# Minibinder design against a MarR family regulator from Sneathiella

Target, a winged helix-turn-helix transcriptional regulator, or possibly one domain of it: MKKSTSHASQFSDLVGEIAPVEQDFVLERFPPYLMNRIMKRMNSNLKATLKAQEIGVAEWRVIAVLKVRNALRMSELSVYTMAEQSTLSRTVDRMEAKLLLRRYEDETDARVQRIELSDLGQEKFDKIWPIARYQSARAFRKIDPEEIVAFTQTLKKILENVRENDII

Starting design, an 82-residue minibinder: MKTIEELLEEAKKAVKAKDEEALVKILFEMVDNKASKEELEEFLDILKEEGKDNKIAFYQAANELKQDYGVDTEDEIDKQLQ

Modelled complex:
Amino acid sequence: MKKSTSHASQFSDLVGEIAPVEQDFVLERFPPYLMNRIMKRMNSNLKATLKAQEIGVAEWRVIAVLKVRNALRMSELSVYTMAEQSTLSRTVDRMEAKLLLRRYEDETDARVQRIELSDLGQEKFDKIWPIARYQSARAFRKIDPEEIVAFTQTLKKILENVRENDII
Amino acid sequence: MKTIEELLEEAKKAVKAKDEEALVKILFEMVDNKASKEELEEFLDILKEEGKDNKIAFYQAANELKQDYGVDTEDEIDKQLQ
């Protein structure tokens, strides 16, 4: 390491920030750490809203998907919620017991179940979504929209490098 | 930019109006303006008389106190909201 060069200037090296050698490692400038911190804080805010509405995170994912794609087959819901089907089935059981959704037999194949959001599930969405949207928007306040677009494109590229399937 | 005192006055009006979305926005504006632990606790005090109508704001304020100041008020707030 050059003794006249500050660690900050070496850290700006692309390799030094995403794959630093030990002496250049700065935790607070390491992108995976930053992403974890951001998600932890944003998820904490969402969970407080969800707790007030007696909704778990898994249940919220189901509500949100059904809000935009109602009357889904269980297999389709599994894809959109990114939940393994046995885990999803248990979540749907709990939500049905809480009257947040209903399931019924498909009209063309009685062995297939369809899931749709109940009026109570819709009410929970209407209560949670404006606050969740505000909290998300607040995280990006005072950031140039062009920067947000570029950030989103970078995230998609990183996602392509790490994902194991074609869905997400 | 509103002062913390102005935001607390707005909170009193929002509580009476039962406007829970407004209460959450006021809370986070207070956080953005570097509200102290004591000022966040004052926000909670404003909510106490109408707590069951403002559960989201209660849990959000408790979360901010926990995350920013290490205060765990959730058990007391849960008891208040029963």

The site lay on two largely helical stretches of the target. One ran from Arg41 to Gln53 and was faced mainly by binder helices 4 and 5. The other ran from Lys127 to Arg141 and was faced mainly by binder helix 2. All structures and binding outcomes described here came from computation, and none was measured.

Each design was built on, and compared with, the best sequence so far, called the template. Replacements always refer to binder residues. They came three at a time, so no outcome could be assigned to one alone.

## The charged rim and neighboring contacts

Design 1 made the replacements Ile56Leu/Glu74Asp/Asp78Glu. Ile56 had packed against target Thr49, Ala52, Gln53, Lys127 and Ile131, while both acids formed salt bridges with target Lys51. The combination was predicted to be deleterious. Leu56 lost touch with Gln53 and Lys127, and neither new acid held Lys51, suggesting that reach and shape mattered even when charge was conserved.

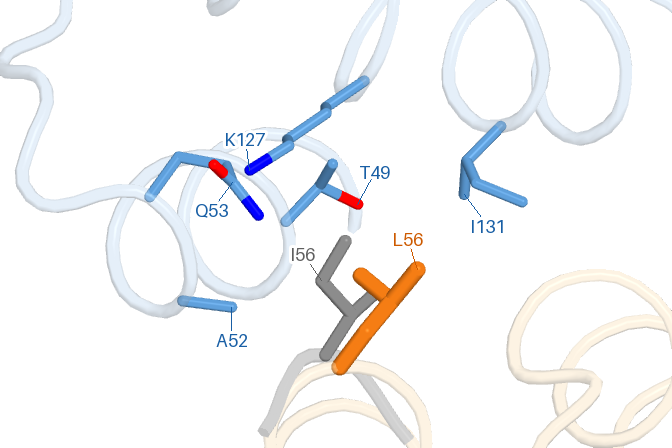
Ile56Leu beside target Thr49, Ala52, Gln53, Lys127 and Ile131, with the old side chain in gray, the new one in orange and target residues in blue. These views use one predicted model apiece and draw its polar contacts as dashes; some don't hold up in repeat predictions, and the text doesn't count them.

Design 2 introduced Lys25Asp/Asp32Glu/Gln67Glu. Lys25 had rested on target Tyr134, Asp32 had paired with target Arg138 and Arg141, and Gln67 had lain against target Arg41. The predicted effect was strongly deleterious, and no reliable binding arrangement emerged. Extra negative charge was evidently not enough for this basic site, though the cause of the loss remained unclear.

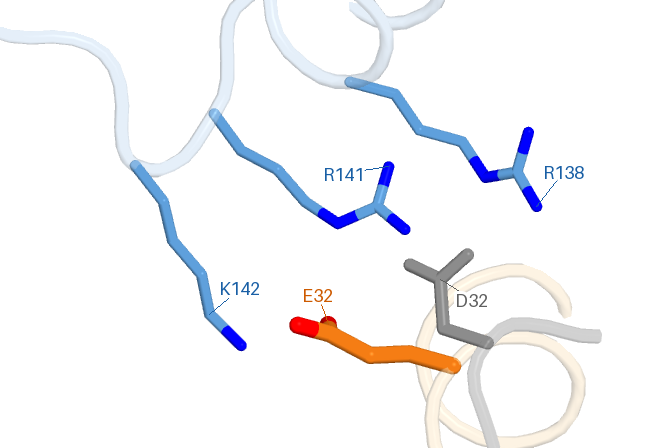
Asp32Glu near target Arg138, Arg141 and Lys142.

In design 3, Lys25Leu/Glu64Tyr/Asp68Trp altered the contact with target Tyr134 and both acids that bridged to target Arg41. This was predicted to be highly deleterious. The binder could not be placed with confidence, perhaps because bulky rings left Arg41 without a countercharge.

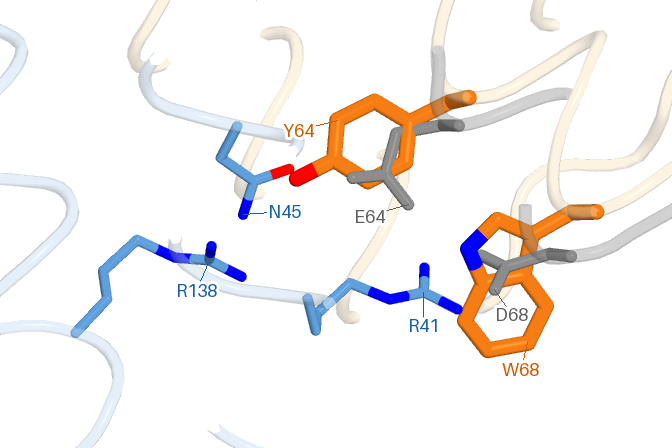
Glu64Tyr/Asp68Trp with target Arg41, Asn45 and Arg138.

Design 4 carried Glu20Lys/Lys25Arg/Tyr59His. Glu20 had formed a salt bridge with target Lys127, Lys25 had touched target Tyr134, and Tyr59 had covered target Ala48, Lys51 and Ala52. A large deleterious effect was predicted, with the binder's position left uncertain. Charge reversal near Lys127 and a smaller, more polar ring over the alanines were both plausible causes.

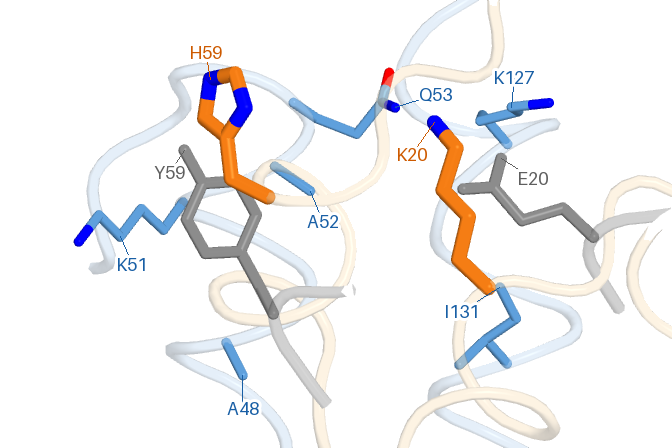
Tyr59His/Glu20Lys, overlaid on the template's pose, with target Ala48, Lys51, Ala52, Gln53, Lys127 and Ile131.

Design 5, Glu20Leu/Glu64Asp/Asp78Asn, changed acids that had paired with target Lys127, Arg41 and Lys51, respectively. It was predicted to be severely deleterious and gave no dependable model of the complex. Disturbing several separate charge pairs at once may have cost too much.

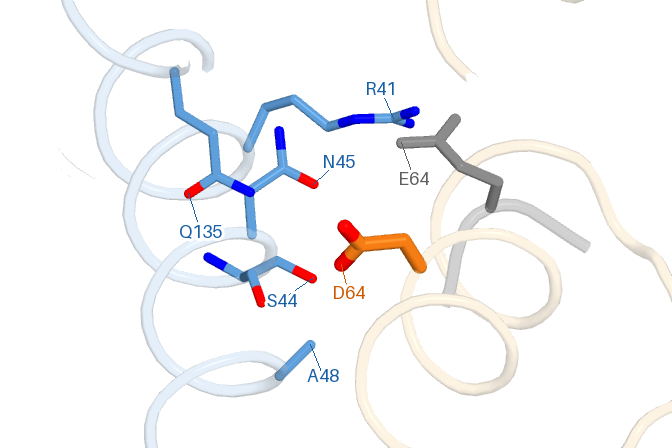
Glu64Asp, overlaid on the template's pose, near target Arg41, Ser44, Asn45, Ala48 and Gln135.

Design 6 combined Glu49Lys/Phe58Leu/Glu64Val. Of the old binder residues, only Glu64 had a steady target contact, its salt bridge to Arg41. The set was predicted to be beneficial and became the template. None of the new side chains engaged the target steadily, although binder Asn63 gained packing against target Ser44. That contact had also appeared in design 1, so it hardly explained the gain. The bridge from position 64 was dispensable in this combination, possibly because binder Asp68 still paired with Arg41.

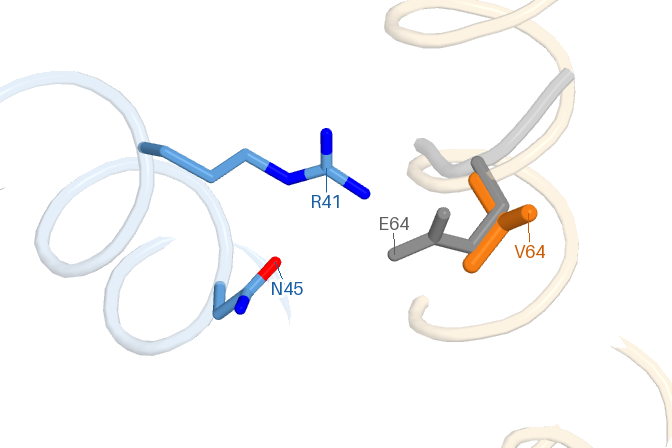
Glu64Val beside target Arg41 and Asn45.

## The central faces of helices 2 and 4

Design 7 applied Glu20Leu/Phe28Tyr/Gln60Met to the new template. There, Glu20 only grazed target Ile131, Phe28 packed on target Tyr134 and Arg138, and Gln60 hydrogen-bonded to target Thr49, Gln135 and the Asn45 backbone. The prediction was deleterious. Leu20 and Met60 both packed on Ile131, and Tyr28 added a hydrogen bond to Gln135. These gains apparently did not repay the loss of the Gln60 bonds, which had linked both stretches of the site.

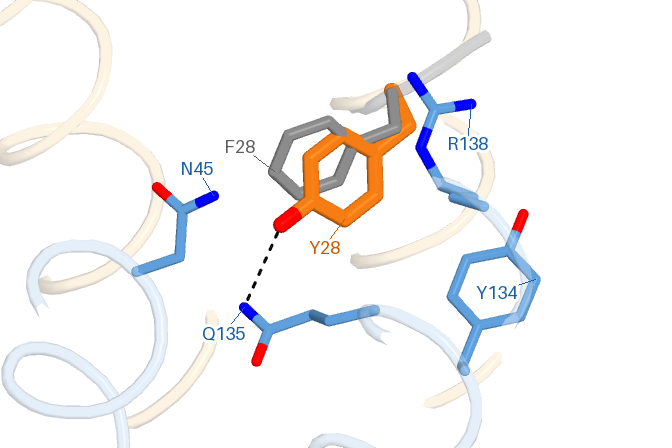
Phe28Tyr among target Asn45, Tyr134, Gln135 and Arg138.

Design 8 tested Glu21Gln/Ile56Val/Tyr59Phe. Glu21 had touched target Ile131, Ile56 had met target Thr49, Ala52, Gln53 and Ile131, and Tyr59 had spanned target Ala48, Lys51 and Ala52. Despite their conservative chemistry, the replacements were predicted to be strongly deleterious. Gln21 shifted to target Pro130, Val56 no longer reached Gln53, and binder Glu74 stopped packing on Lys51, while Phe59 kept the ring's contacts. Looser packing may have contributed, but these small shifts did not fully explain so large a loss.

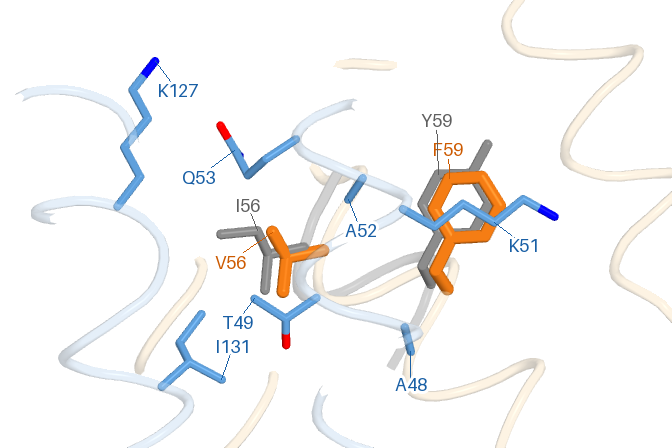
Ile56Val/Tyr59Phe with target Ala48, Thr49, Lys51, Ala52, Gln53, Lys127 and Ile131.

In design 9, Phe28Tyr/Lys55Val/Asp68His changed the ring on target Tyr134 and Arg138, a contact with target Ala52, and the remaining acid on target Arg41. The result was predicted to be very deleterious. Tyr28 again bonded to target Gln135 and Val55 still touched Ala52, but His68 made no lasting contact. With valine already at position 64, Arg41 had no salt bridge left, a likely source of the penalty.

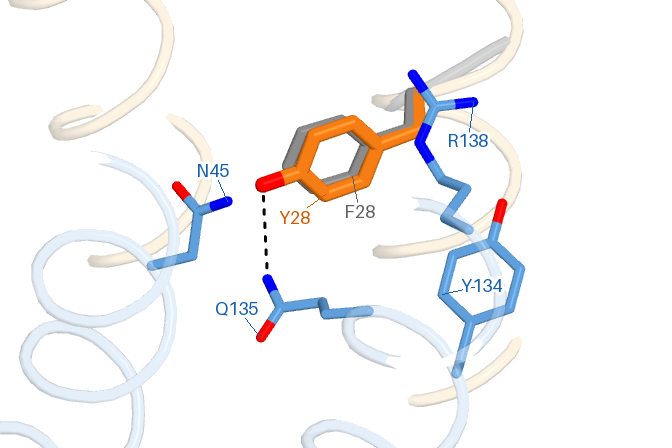
Phe28Tyr alongside target Asn45, Tyr134, Gln135 and Arg138.

Design 10 placed Glu21Lys/Val24Trp/Phe28Asp along helix 2, where the old residues had together covered target Ile131, Tyr134 and Arg138. The predicted outcome was markedly deleterious. Asp28 gained a salt bridge to Arg138 and a hydrogen bond to Tyr134, and Trp24 retained valine's partners. However, Lys21 disengaged, and binder Ile56 lost target Gln53 and Ile131. Tryptophan may have crowded this patch, and polar bonds may have been a poor exchange for the phenyl ring.

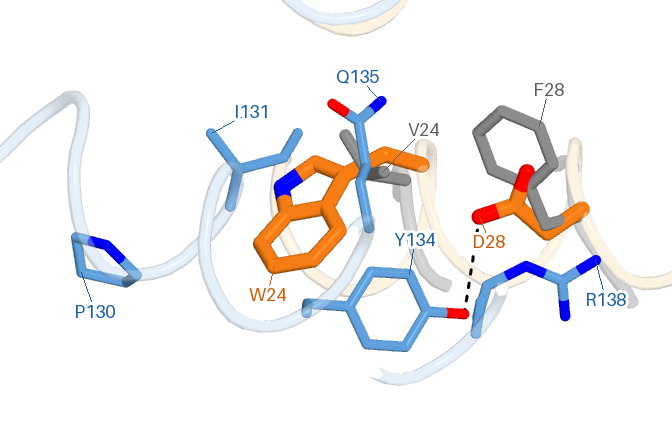
Phe28Asp/Val24Trp facing target Pro130, Ile131, Tyr134, Gln135 and Arg138.

Design 11 contained Glu20Gln/Glu21Gln/Asn63Thr. Both glutamates had lain by target Ile131, Glu20 only marginally, while Asn63 hydrogen-bonded to target Ser44 and Asn45 and packed on Ser44 and Ala48. The changes were predicted to be deleterious. Gln20 had no steady partner, Gln21 moved to target Pro130, and Thr63 merely brushed its neighbors. Threonine probably lacked the reach and the paired donor and acceptor of the asparagine amide.

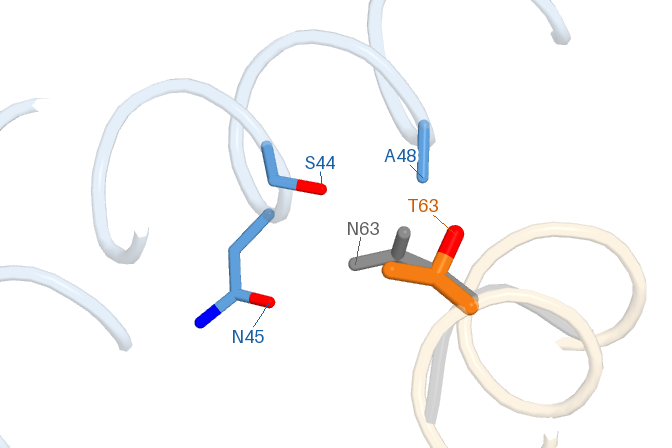
Asn63Thr opposite target Ser44, Asn45 and Ala48.

## The loops and helix 5

Design 12 introduced Asn54Leu/Thr73Ile/Gln80Leu, the first two in binder loops and the third in helix 5. None of the old residues had a steady target contact. The replacements were predicted to be beneficial, and this design became the template. The new side chains also stayed clear of the target, so contacts offered no explanation. More hydrophobic residues might have helped the binder hold its own shape.

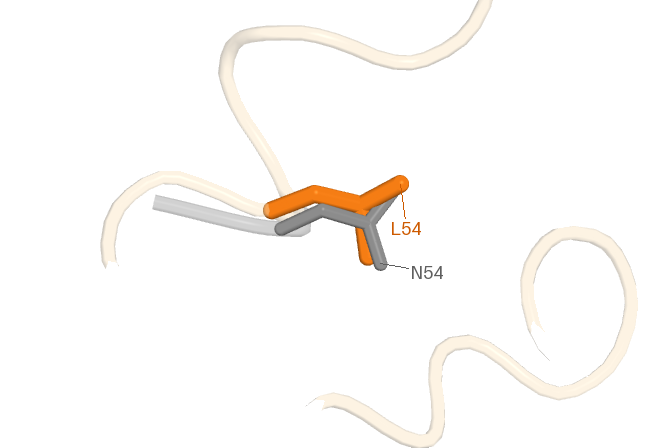
Asn54Leu, with no target residue close enough to be drawn.

## Helix 4 and its flanking contacts

Design 13 made Lys25Trp/Lys55Val/Gln60Ser. The lysines had packed on target Tyr134 and Ala52, respectively, and Gln60 had bonded to target Asn45, Thr49 and Gln135. A strongly deleterious effect was predicted. Trp25 and Val55 kept their partners, but Ser60 only skimmed target Ala48 and Thr49, and binder Val24 lost Tyr134. Serine, though polar, was probably too short to reproduce glutamine's bonds.

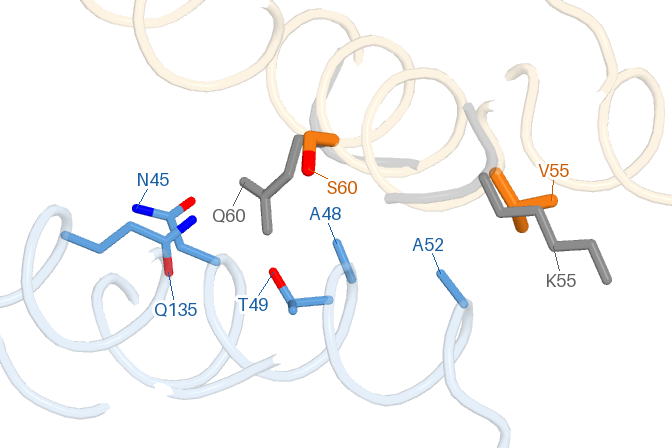
Gln60Ser/Lys55Val with target Asn45, Ala48, Thr49, Ala52 and Gln135.

Design 14, Tyr59Leu/Asn63Thr/Val64Thr, replaced the ring over target Ala48, Lys51 and Ala52, the amide bonded to target Ser44 and Asn45, and a valine that scarcely met target Arg41. It was predicted to be highly deleterious, with no trustworthy placement of the binder. Changing packing and hydrogen bonding on adjacent turns may have undermined the hold of helix 4.

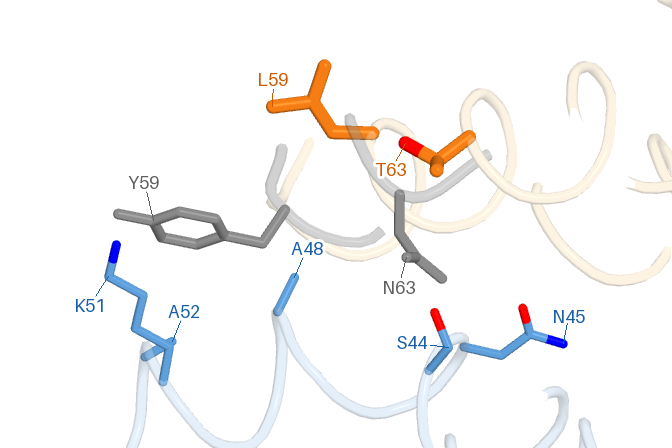
Asn63Thr/Tyr59Leu near target Ser44, Asn45, Ala48, Lys51 and Ala52.

Design 15 combined Tyr59Phe/Asp68Glu/Asp78Ser. Tyr59 had lain across target Ala48, Lys51 and Ala52, and the aspartates had paired with target Arg41 and Lys51, respectively. This set was predicted to be deleterious. Phe59 preserved the packing and Glu68 preserved its salt bridge, whereas Ser78 let go of Lys51. That lost pairing was the clearest suspect, although a role for the tyrosine hydroxyl could not be excluded.

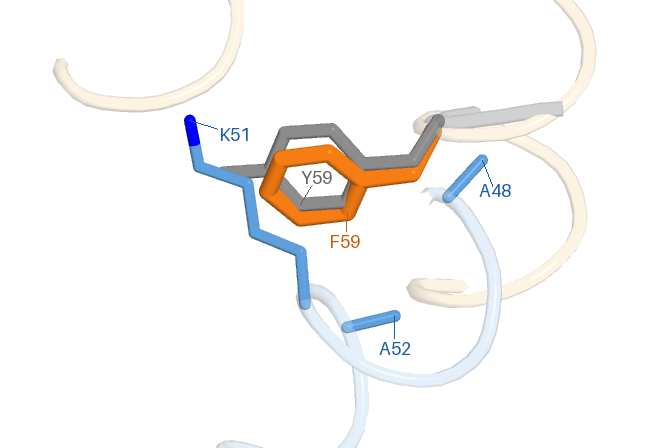
Tyr59Phe over target Ala48, Lys51 and Ala52.

In design 16, Phe28Gly/Gln60Leu/Glu74Phe altered the ring against target Tyr134, Gln135 and Arg138, the amide bonded to target Asn45, Thr49 and Gln135, and an acid paired with target Lys51. The prediction was severely deleterious. Gly28 offered only a backbone hydrogen bond to Arg138, Leu60 simply packed on Asn45, and Phe74 had no stable contact. The losses probably accumulated across the site.

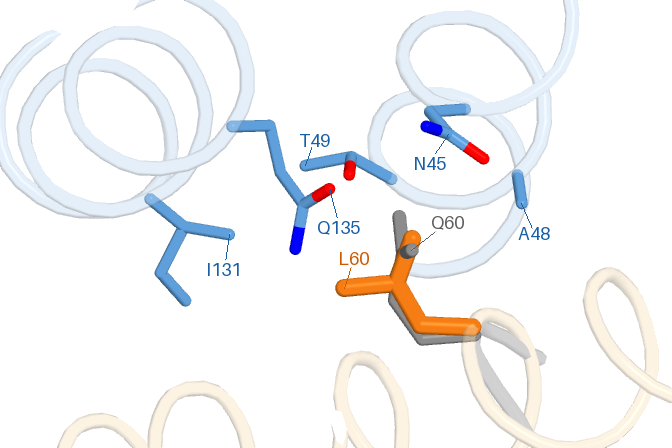
Gln60Leu among target Asn45, Ala48, Thr49, Ile131 and Gln135.

Design 17 carried Tyr59Trp/Gln67Leu/Asp78Tyr. Tyr59 had covered target Ala48, Lys51 and Ala52, Gln67 had packed on target Arg41, and Asp78 had bridged to Lys51. The predicted effect was again strongly deleterious. Trp59 and Leu67 kept the same partners, but Tyr78 made no steady contact. Binder Ile56 also lost target Gln53, and binder Glu74 lost its packing on Lys51. The larger ring may have displaced its neighbors, compounding the missing salt bridge.

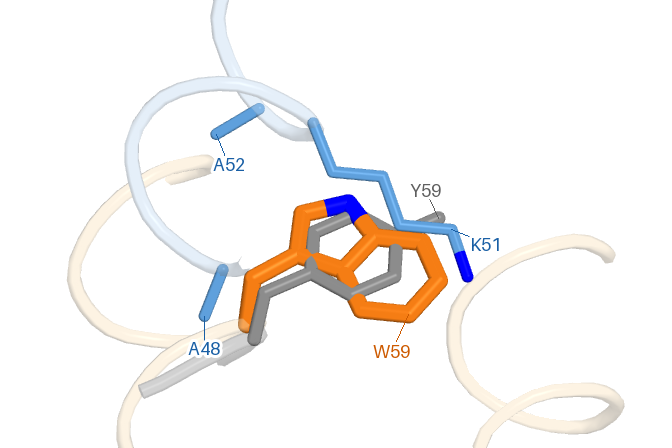
Tyr59Trp against target Ala48, Lys51 and Ala52.

## The resulting complex

Design 12 was the best overall: MKTIEELLEEAKKAVKAKDEEALVKILFEMVDNKASKEELEEFLDILKKEGKDLKIALYQAANVLKQDYGVDIEDEIDKLLQ

It carried Glu49Lys/Phe58Leu/Glu64Val from design 6 together with Asn54Leu/Thr73Ile/Gln80Leu. It was predicted to be far better than the start and had a confidently modelled interface, although none of these replacements contacted the target steadily.

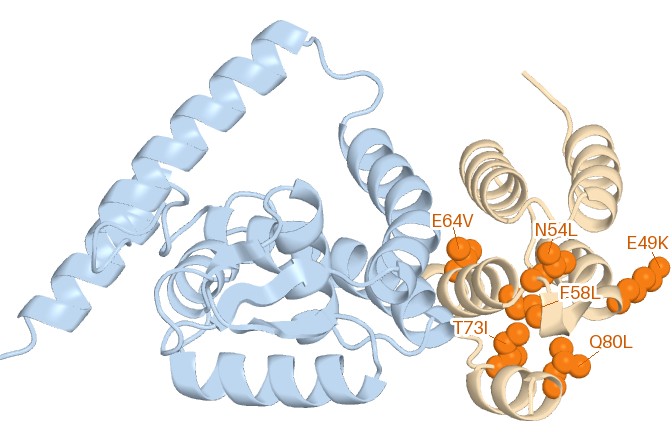
The whole final complex, with the target in pale blue, the binder in pale orange and side chains that differ from the start as orange spheres.

## What the target wanted from a binder

The predictions favored medium-length amides at the center: binder Gln60 bonding to target Asn45, Thr49 and Gln135, and binder Asn63 to target Ser44 and Asn45. Around them, they favored closely fitted packing. Binder Ile56 lay against target Thr49, Ala52, Gln53 and Ile131, and binder Tyr59 over target Ala48, Lys51 and Ala52. On helix 2, a compact Val24 and an aromatic Phe28 covered the target's surface from Ile131 to Arg138. Binder Lys25, Lys55 and Gln67 added packing on target Tyr134, Ala52 and Arg41, respectively.

At the rim, the predictions favored well-placed acids: binder Asp32 for target Arg138 and Arg141, binder Asp68 for target Arg41, and binder Glu74 and Asp78 for target Lys51. A further acid at binder position 64 was not required.

They disfavored combinations that removed the central amides, resized the packing residues or broke the retained salt bridges. New contacts did not assure a gain, as binder Gln67 bonded to target Ser44 in several designs predicted to be deleterious. The favored designs left the central contacts intact and changed residues at the edge of the interface or away from it.